# Antibody design review: holo-[acyl-carrier-protein] synthase

Holo-[acyl-carrier-protein] synthase is the enzyme that attaches the phosphopantetheine arm to acyl carrier protein. The site addressed here combined a hydrophobic patch on its helices, a charged rim, a short stretch of strand and a glycine-rich loop.

Target sequence: MITGIGIDITELDRVEKHVDDDVFIRRVLTPEERECFSSLSRKRKVEFLAGRFSAKEAYAKARGTGIGADVSFQDVTVLNDPEGRPFLKKTDIQNERVHLSITHTDRSAAAFCVIESLSC

Starting antibody Fv: VH: EVQLVQSGAEVKKPGSSVKVSCKASGGSDGLYTISWVRQAPGQGLEWMGVIIIFLGRANYAQKFQGRVTITADESTSTAYMELSSLRSEDTAVYYCARRDLEEPYFDSWGQGTLVTVSS VL: NFMLTQPHSVSESPGKTVTISCTRSSGSIGKNYVQWYQQRPGSAPTTVIYENTKRPSGVPDRFSGSIDSSSNSASLTISGLKTEDEADYYCQSYVYDSYPLVFGGGTKLTVL

Predicted structure:
């Protein structure tokens, strides 16, 4: 049973101002995400950072709380599986499955999140 | 410690517009929101809208949709609220309130800006 | 949207305990987190309770929040009342995400 849906869109030019700002990056990205981030080209860094921000916002919206309630930037890690598909990692997820999609254009990154209850 | 300083009191005629500023002092990376909340004399608090600073993305209460515009200048750490087509009922103290994106509550409030709408 | 209803005023003596109620008109009070704000005369509001029961740093532990699903309400309890606690108190919750915000009508606390 679907228990929540969230979507978020982030403009790349807003994020580009911060792509070399270590304080900003450490607030938004977890250590595992920063490992992936550090090896990217500048264009890919902007897309990655905007995509992860949008993914975390979409997830928080699907939970019904937004970032800062039960969801923090550092509590949520977004990685890619071997086929390149994004997935969300959070230690306190129980009896739920989180579905995540991330895309971008030359100007925006977008993320869509669906939360599914496994108990019913 | 973040301090929010708002622009000074204004007296306006009906039908005009007002633009109130809210400057955040202290360390700021744009990863916070500014909400605008007003309080008419002797009345309660009323939420008007919010902006995420580094995104410049605003959302408005339905009551104010079409009359309010909330903007931000990240380089000066300043948010603005503009309310158009003013009526006498818009006489109120207008507060800005800051929420860090990782905190679930307002951690700082501006001192308030009195806007008086009279002919 | 829903409304949050508070008593217009409450009063109590220094050293005693007061409870301010906040009743939600539709939907469950437990569906969305409740915050509480204190506003002293002539001042901006400040947060005293967030996420139903939690206190920001610097707020004394004599301030507490609770949720009662049977009455569909939240409560702010202030024990060991001091004259400095005389203020208006507002509850606040959310309709959907982290916005729009809904405020209660406010409660004037008088410490006699």
């Amino acid at each position: 049973m679907i228990t929540g849906i969230g979507i978020d869109i982030t403009e790349l030019d807003r994020v580009e101002k911060h792509v070399d700002d270590d304080v900003f990056i450490r607030r938004v990205l977890t250590p595992e995400e920063r490992e992936c981030f550090s090896s990217l080209s500048r264009k890919r860094k902007v897309e990655f950072l905007a995509g992860r921000f949008s993914a975390k916002e979409a997830y928080a919206k699907a939970r019904g709380t937004g970032i800062g309630a039960d969801v923090s930037f550092q509590d949520v890690t977004v990685l890619n599986d071997p086929e390149g598909r994004p997935f969300l990692k959070k230690t306190d997820i129980q009896n739920e499955r989180v579905h995540l999609s991330i895309t971008h254009t030359d100007r925006s990154a977008a993320a869509f999140c669906v939360i599914e209850s496994l108990s019913c | 410690e973040v301090q929010l300083v708002q622009s000074g009191a204004e007296v306006k005629k009906p039908g005009s517009s007002v633009k109130v500023s809210c400057k955040a002092s202290g360390g700021s990376d744009g990863l916070y929101t500014i909400s605008w909340v007003r309080q008419a004399p002797g009345q309660g608090l009323e939420w008007m809208g919010v902006i995420i600073i580094f995104l410049g993305r605003a959302n408005y209460a339905q009551k104010f949709q079409g009359r309010v515009t909330i903007t931000a200048d990240e380089s000066t750490s300043t948010a603005y609220m503009e309310l158009s087509s003013l009526r006498s009922e818009d006489t109120a103290v207008y507060y800005c309130a800051r929420r860090d994106l990782e905190e679930p509550y307002f951690d700082s409030w501006g001192q308030g800006t009195l806007v008086t709408v009279s002919s | 949207n829903f409304m949050l209803t508070q008593p217009h005023s409450v009063s109590e003596s220094p050293g005693k305990t007061v409870t301010i109620s906040c009743t939600r008109s539709s939907g469950s009070i437990g569906k969305n987190y409740v915050q509480w704000y204190q506003q002293r005369p002539g001042s901006a509001p400040t947060t005293v309770i967030y996420e139903n029961t939690k206190r920001p740093s610097g707020v004394p532990d004599r301030f507490s929040g609770s949720i009662d699903s049977s009455s569909n309400s939240a409560s702010l309890t202030i024990s060991g009342l001091k004259t400095e606690d005389e203020a208006d108190y507002y509850c606040q919750s959310y309709v959907y995400d982290s916005y729009p915000l809904v405020f209660g009508g406010g409660t004037k606390l008088t410490v006699l």

All structures and binding outcomes below were predictions, with no affinity measurement to support them. Numbering runs sequentially along each chain rather than by an antibody scheme, and residues with no chain label belong to the target.

Initially, heavy-chain L31, F54, L55 and L101 covered the patch around target F24, V28, F53 and F73. Heavy-chain D29 and D100 formed salt bridges with target R27, and heavy-chain R57 paired with target D8. Both chains met the target's G64–D70 loop. Each candidate was built from and compared with the best design so far, called the reference.

## Candidate 1

Light-chain Y96G scored above the starting design and became the reference. The CDR-L3 tyrosine had only grazed target I5 and G64. Glycine made no stable contact, but neighbouring light-chain D97 now rested against target G64, so removing the ring may have let the loop settle.

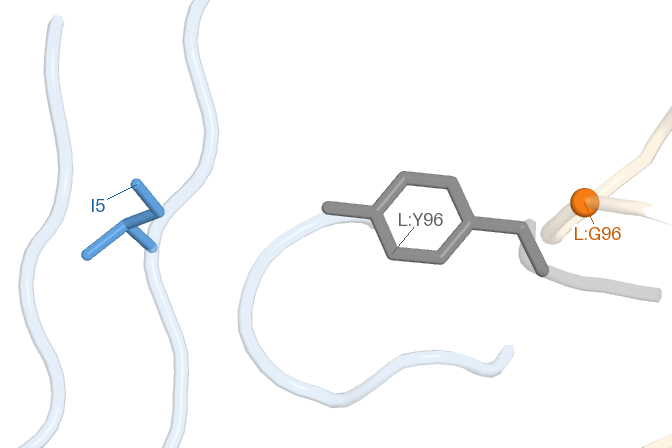
Light-chain Y96G near target I5, with the old side chain gray, the new residue orange and the target blue. Only one of the repeated predictions is pictured each time, with dashes for its possible hydrogen bonds; the text follows the consensus of the predictions, so the two can differ.

## Candidate 2

Heavy-chain R57K+R99L+L101V with light-chain E51D was a far poorer predicted binder and was discarded. In the reference, the arginines bonded to target D8 and the backbones of I9 and I67, the leucine lay against F53, and the glutamate met A69. The candidate could not be placed reliably. All four side chains became shorter, so lost reach was a plausible cause.

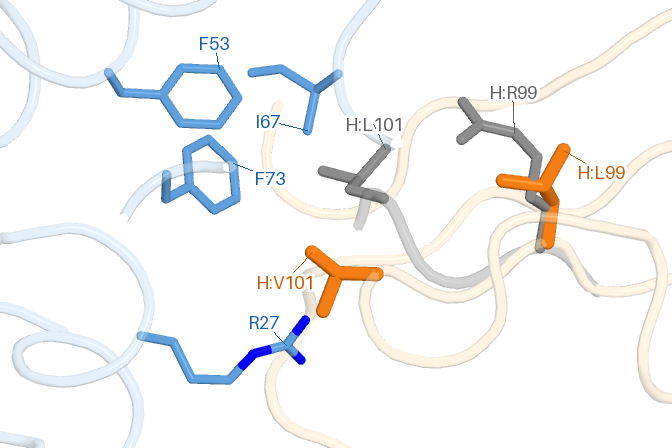
Heavy-chain R99L+L101V laid onto the reference pose, with target R27, F53, I67 and F73.

## Candidate 3

Heavy-chain D29T+F54W+D100W scored far below the reference. It removed both acidic partners of target R27 and enlarged the ring seated among H18, F24 and F53. No dependable binding geometry emerged, leaving lost charge pairing and crowding as possible explanations.

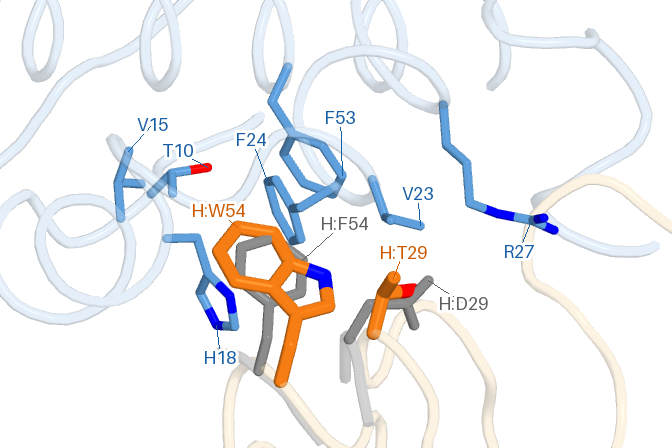
Heavy-chain D29T+F54W among target residues including H18, F24, R27 and F53.

## Candidate 4

Heavy-chain S28T+E102N+P104S with light-chain S98D was predicted to bind more tightly, and all four changes were kept. The asparagine preserved the glutamate's packing and backbone hydrogen bond at target F73, suggesting that no charge was needed there. Serine touched G68 and A69 more lightly than proline had, and neither the new threonine nor the aspartate held a contact.

Elsewhere, heavy-chain L31 gained a backbone hydrogen bond to target R27 and light-chain Y99 bonded to target E57, while light-chain D97 left target G64. The benefit may therefore have been indirect.

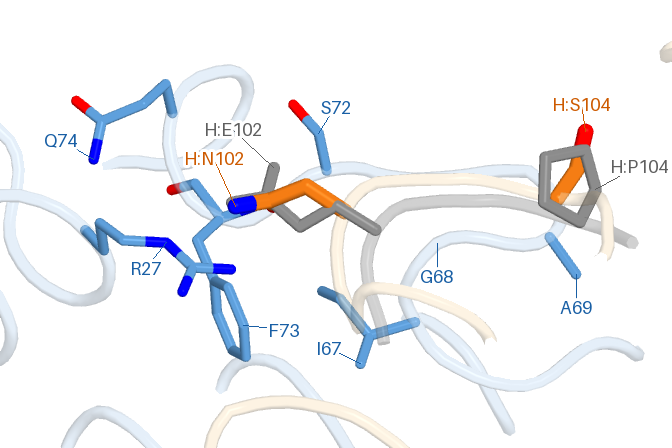
Heavy-chain E102N+P104S near target G68, A69, S72 and F73.

## Candidate 5

Heavy-chain G56N with light-chain Y94F+Y99I scored below the reference and was set aside. The asparagine only brushed target R14, as glycine had, and the phenylalanine scarcely reached T65. Isoleucine lacked the hydroxyl to bond with E57. Heavy-chain D29 also lost its packing against target R27, and heavy-chain L55 its backbone bond to target R14; any of these losses may have contributed.

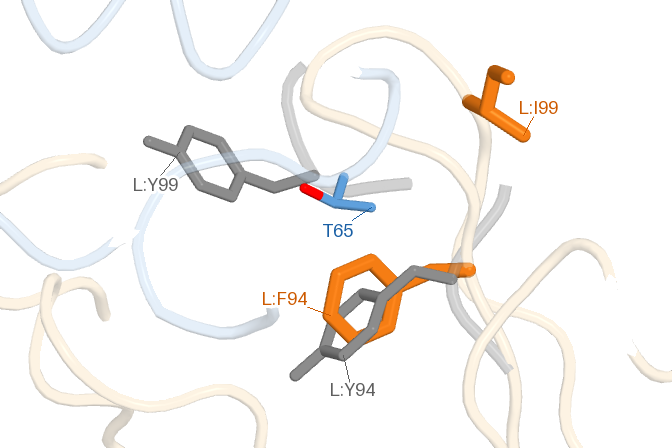
Light-chain Y94F+Y99I near target T65, with the reference laid onto the new pose.

## Candidate 6

Heavy-chain F54T+S104R with light-chain Y99N was predicted to bind far more weakly, and the reference stood. The changes removed the ring contacting target H18, F24 and F53, put a long cation where serine had skirted G68 and A69, and replaced the tyrosine bonded to E57. Lost hydrophobic cover seemed a likely cost, but there was no trustworthy pose to check.

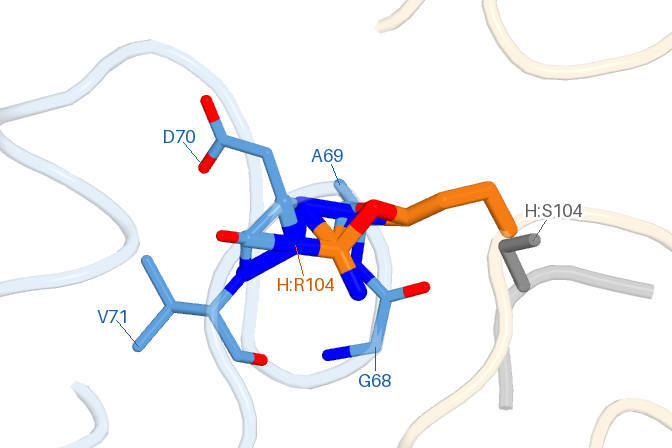
Heavy-chain S104R beside target G68, A69, D70 and V71.

## Candidate 7

Heavy-chain T28S+I52L+A58T with light-chain Y33S was a better predicted binder and replaced the reference. Of the three heavy-chain residues, only the leucine reached the target, grazing F53. The light-chain serine gave up the tyrosine's packing against A69 and D70 and its hydrogen bond to D70.

Heavy-chain D29 gained contact with target F24, heavy-chain L55 traded its backbone bond to target R14 for packing, and heavy-chain N102 lost packing against target F73. These mixed shifts did not clearly explain the gain.

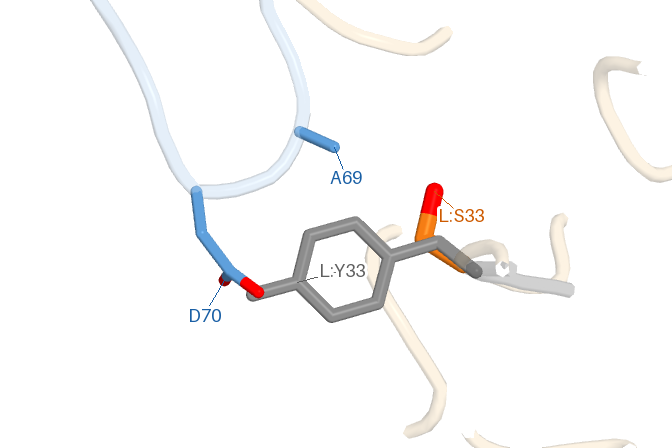
Light-chain Y33S beside target A69 and D70.

## Candidate 8

Heavy-chain R99Y+N102L with light-chain N32T+S33V scored below the reference. Tyrosine kept the arginine's bond to the target I67 backbone, leucine lay against R27 and F73, and valine met A69. However, the two asparagines' hydrogen bonds to the F73 and G64 backbones disappeared. Extra nonpolar contact apparently did not compensate for removing partners of exposed backbone groups.

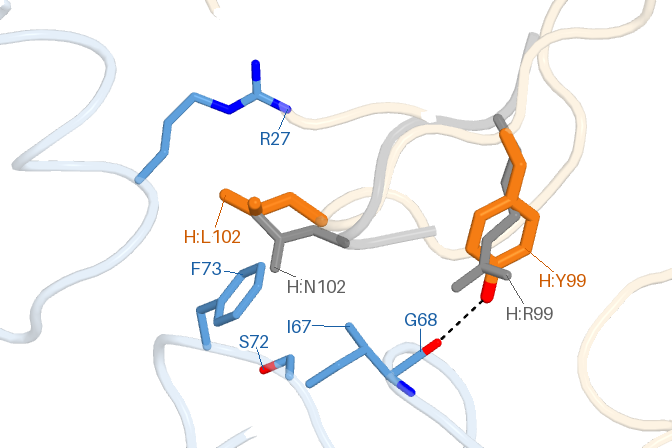
Heavy-chain R99Y+N102L near target R27, I67 and F73.

## Candidate 9

Heavy-chain D29Y+L55W with light-chain D97W gave a much poorer predicted binder and was dropped. Large aromatics replaced a salt-bridge partner of target R27, a leucine fitted against R14 and F53, and an aspartate beside K61. With no credible pose available, excess bulk and lost acidity near the basic rim remained inferences.

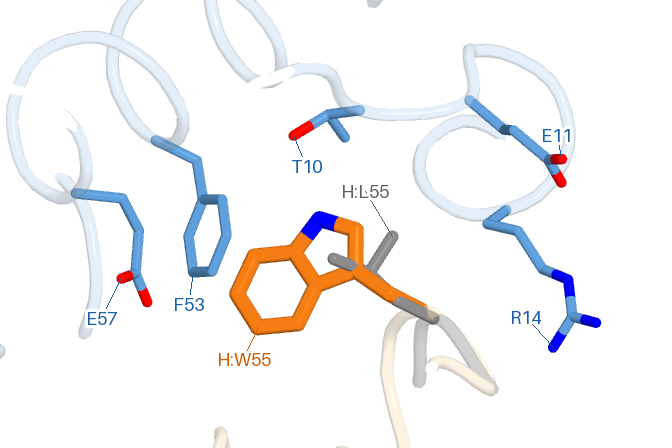
Heavy-chain L55W laid onto the reference pose, near target T10, R14 and F53.

## Candidate 10

Heavy-chain S104Q with light-chain N32H+Y99N was predicted to bind more weakly and was not kept. Glutamine added a bond to the target I67 backbone and packing against G68 and A69. The light-chain replacements lost hydrogen bonds to G64 and E57, and a salt bridge that light-chain D98 had by then formed with target K61 also broke. These losses probably outweighed the glutamine's contacts.

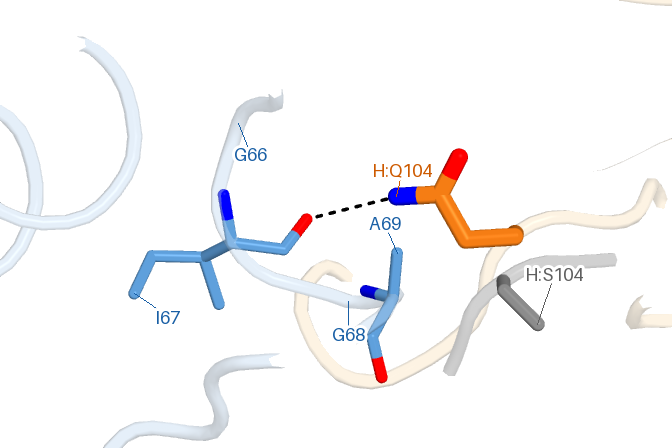
Heavy-chain S104Q alongside target G66, I67, G68 and A69.

## Candidate 11

Light-chain S33Y+Y94L+P100G scored above the reference and was carried forward. The restored tyrosine again covered target A69 and D70, leucine lightly touched T65 and I67, and glycine, like proline, made no lasting contact.

Heavy-chain S104 gained a bond to the target A69 backbone, heavy-chain N102 packed against target S72, and light-chain Y99 against target E57, although light-chain D97 left target K61. A more flexible CDR-L3 may have helped both chains seat, but no change was isolated.

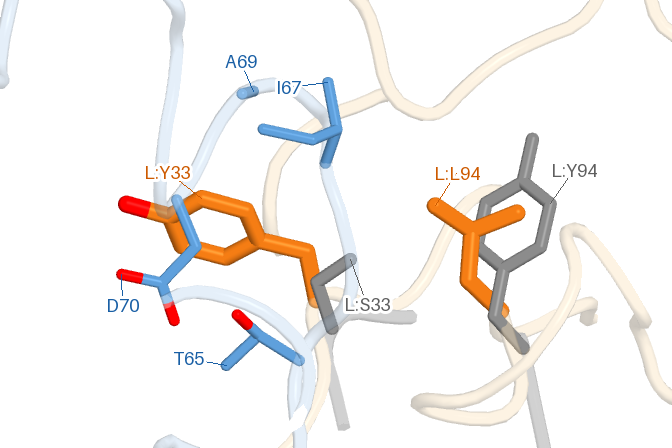
Light-chain S33Y+Y94L with target T65, I67, A69 and D70.

## Candidate 12

Heavy-chain N102D with light-chain N32H+G96Y+G100I was a poorer predicted binder than the reference. Aspartate kept the bond to target F73 and paired with R27, but lost the asparagine's contacts with A69 and S72. Histidine preserved the G64 bond, and isoleucine held no contact.

The returning tyrosine pressed against target K61, G64 and T65, while heavy-chain S104 and light-chain Y33 lost contacts with target A69. Its bulk may have displaced neighbouring loops, consistent with candidate 1.

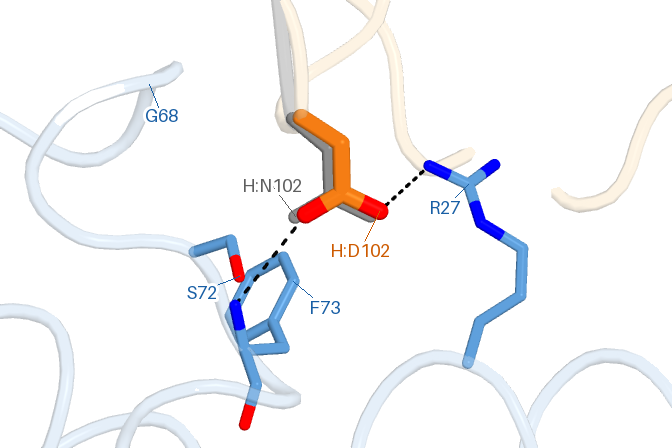
Heavy-chain N102D with target R27, G68, S72 and F73.

## Candidate 13

Heavy-chain D29M alone was predicted to bind more weakly, so aspartate stayed. It had lain against target F24 and R27 and formed a salt bridge with the latter, whereas neutral methionine found no stable partner. Contacts around A69 and K61 shifted too. This single change supported the value of an acid facing R27.

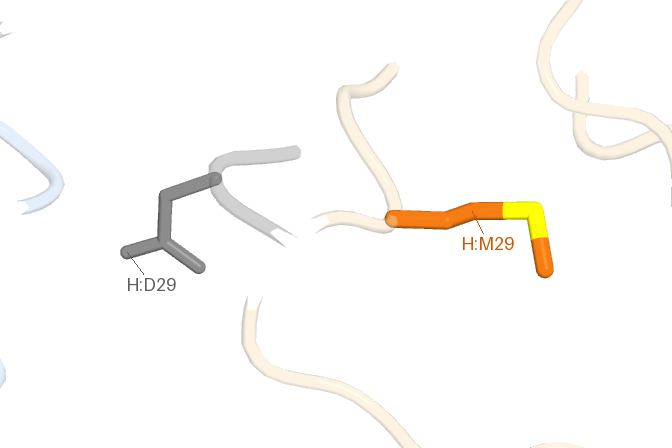
Heavy-chain D29M, with the reference laid onto the new pose.

## Candidate 14

Light-chain Y33F scored about level with the reference, which was retained. Phenylalanine covered target A69 and D70 just as tyrosine had, suggesting that the hydroxyl added little in this setting.

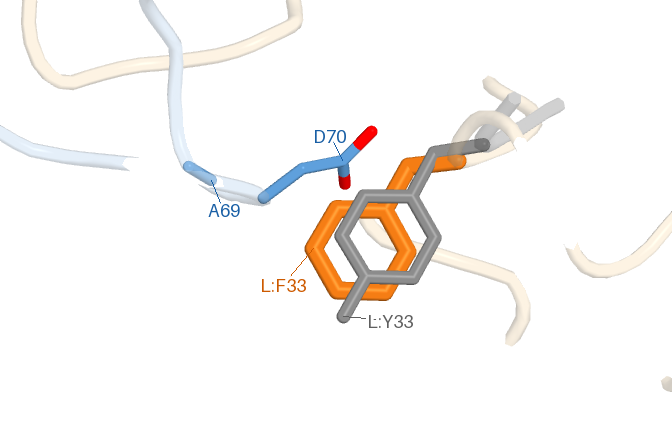
Light-chain Y33F beside target A69 and D70.

## Candidate 15

Heavy-chain L31W+L55K+S104A with light-chain L94R scored far below the reference. Tryptophan extended the leucine's contacts to target F53 and F73, and arginine bonded to the I67 backbone, while alanine lost the A69 bond.

The lysine took over the bonds to target D8 and I9 from heavy-chain R57, and heavy-chain D29 lost packing against target R27. The contacts did not readily explain so large a drop, though burying a charge beside F53 may have been costly.

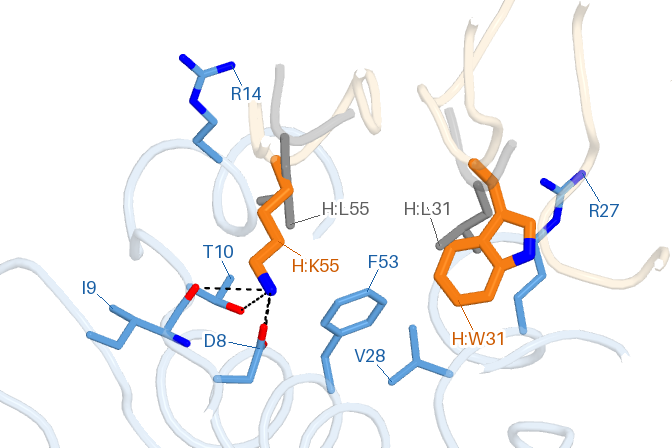
Heavy-chain L31W+L55K near target D8, I9, R27, V28 and F53.

## Candidate 16

Heavy-chain D29P+L31I with light-chain Y99R was predicted to bind much more weakly and was rejected. Proline forfeited the salt bridge to target R27 and merely brushed V23. Isoleucine still met F24 and R27 but lost V28 and the backbone bond to R27. Arginine formed a salt bridge with E57, apparently too little to offset two conformationally restrictive residues in CDR-H1.

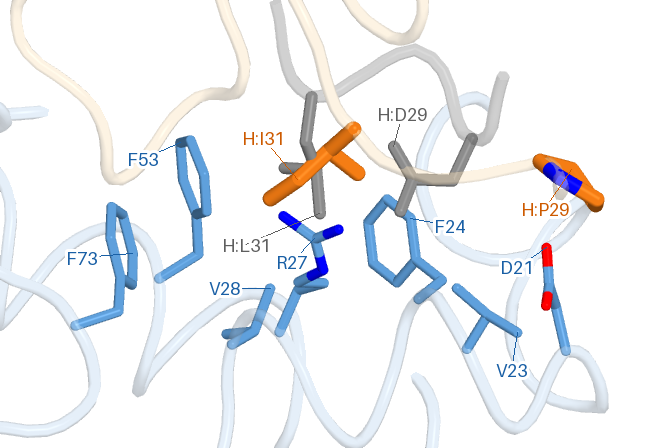
Heavy-chain D29P+L31I near target V23, F24, R27 and V28.

## Final design

Candidate 11 was the best overall, a far better predicted binder than the start, with a confidently modelled interface. Its net changes were heavy-chain I52L+A58T+E102N+P104S and light-chain Y94L+Y96G+S98D+P100G.

Final sequence: VH: EVQLVQSGAEVKKPGSSVKVSCKASGGSDGLYTISWVRQAPGQGLEWMGVILIFLGRTNYAQKFQGRVTITADESTSTAYMELSSLRSEDTAVYYCARRDLNESYFDSWGQGTLVTVSS VL: NFMLTQPHSVSESPGKTVTISCTRSSGSIGKNYVQWYQQRPGSAPTTVIYENTKRPSGVPDRFSGSIDSSSNSASLTISGLKTEDEADYYCQSLVGDDYGLVFGGGTKLTVL

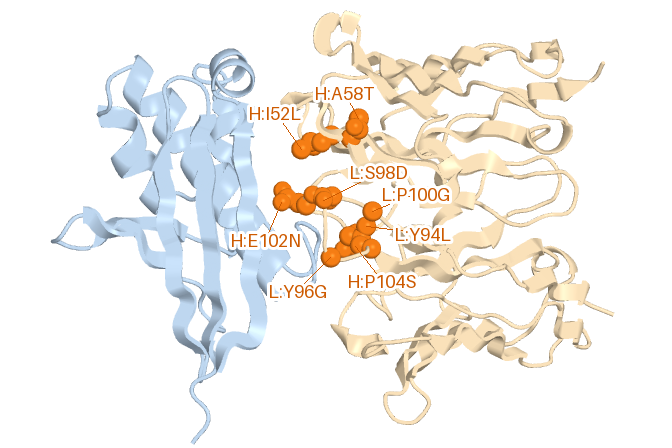
The final complex, with the target pale blue, the binder pale orange and side chains differing from the start as orange spheres.

## What the predictions favored

The predictions favored keeping the hydrophobic core of heavy-chain L31, F54, L55 and L101 over target F24, V28, F53 and F73. Complementary charges surrounded it: heavy-chain D29 and D100 at target R27, heavy-chain R57 at target D8, and light-chain D98 at target K61. Of these, only heavy-chain D29 was changed alone.

Along the target backbone from G64 to F73, the preferred design used hydrogen-bonding residues: heavy-chain R99, N102 and S104, and light-chain N32. Light-chain Y99 supplied a hydroxyl for target E57. Glycine was favored over tyrosine at light-chain 96. Light-chain 33 accepted tyrosine or phenylalanine, and even serine appeared in an improved candidate.

The predictions disfavored removing the acids facing R27 or trading backbone hydrogen bonds for nonpolar contact. Every candidate that enlarged, shortened, reshaped or charged a core residue scored far lower, although each carried other changes too. Additional contacts alone were a poor guide to predicted affinity.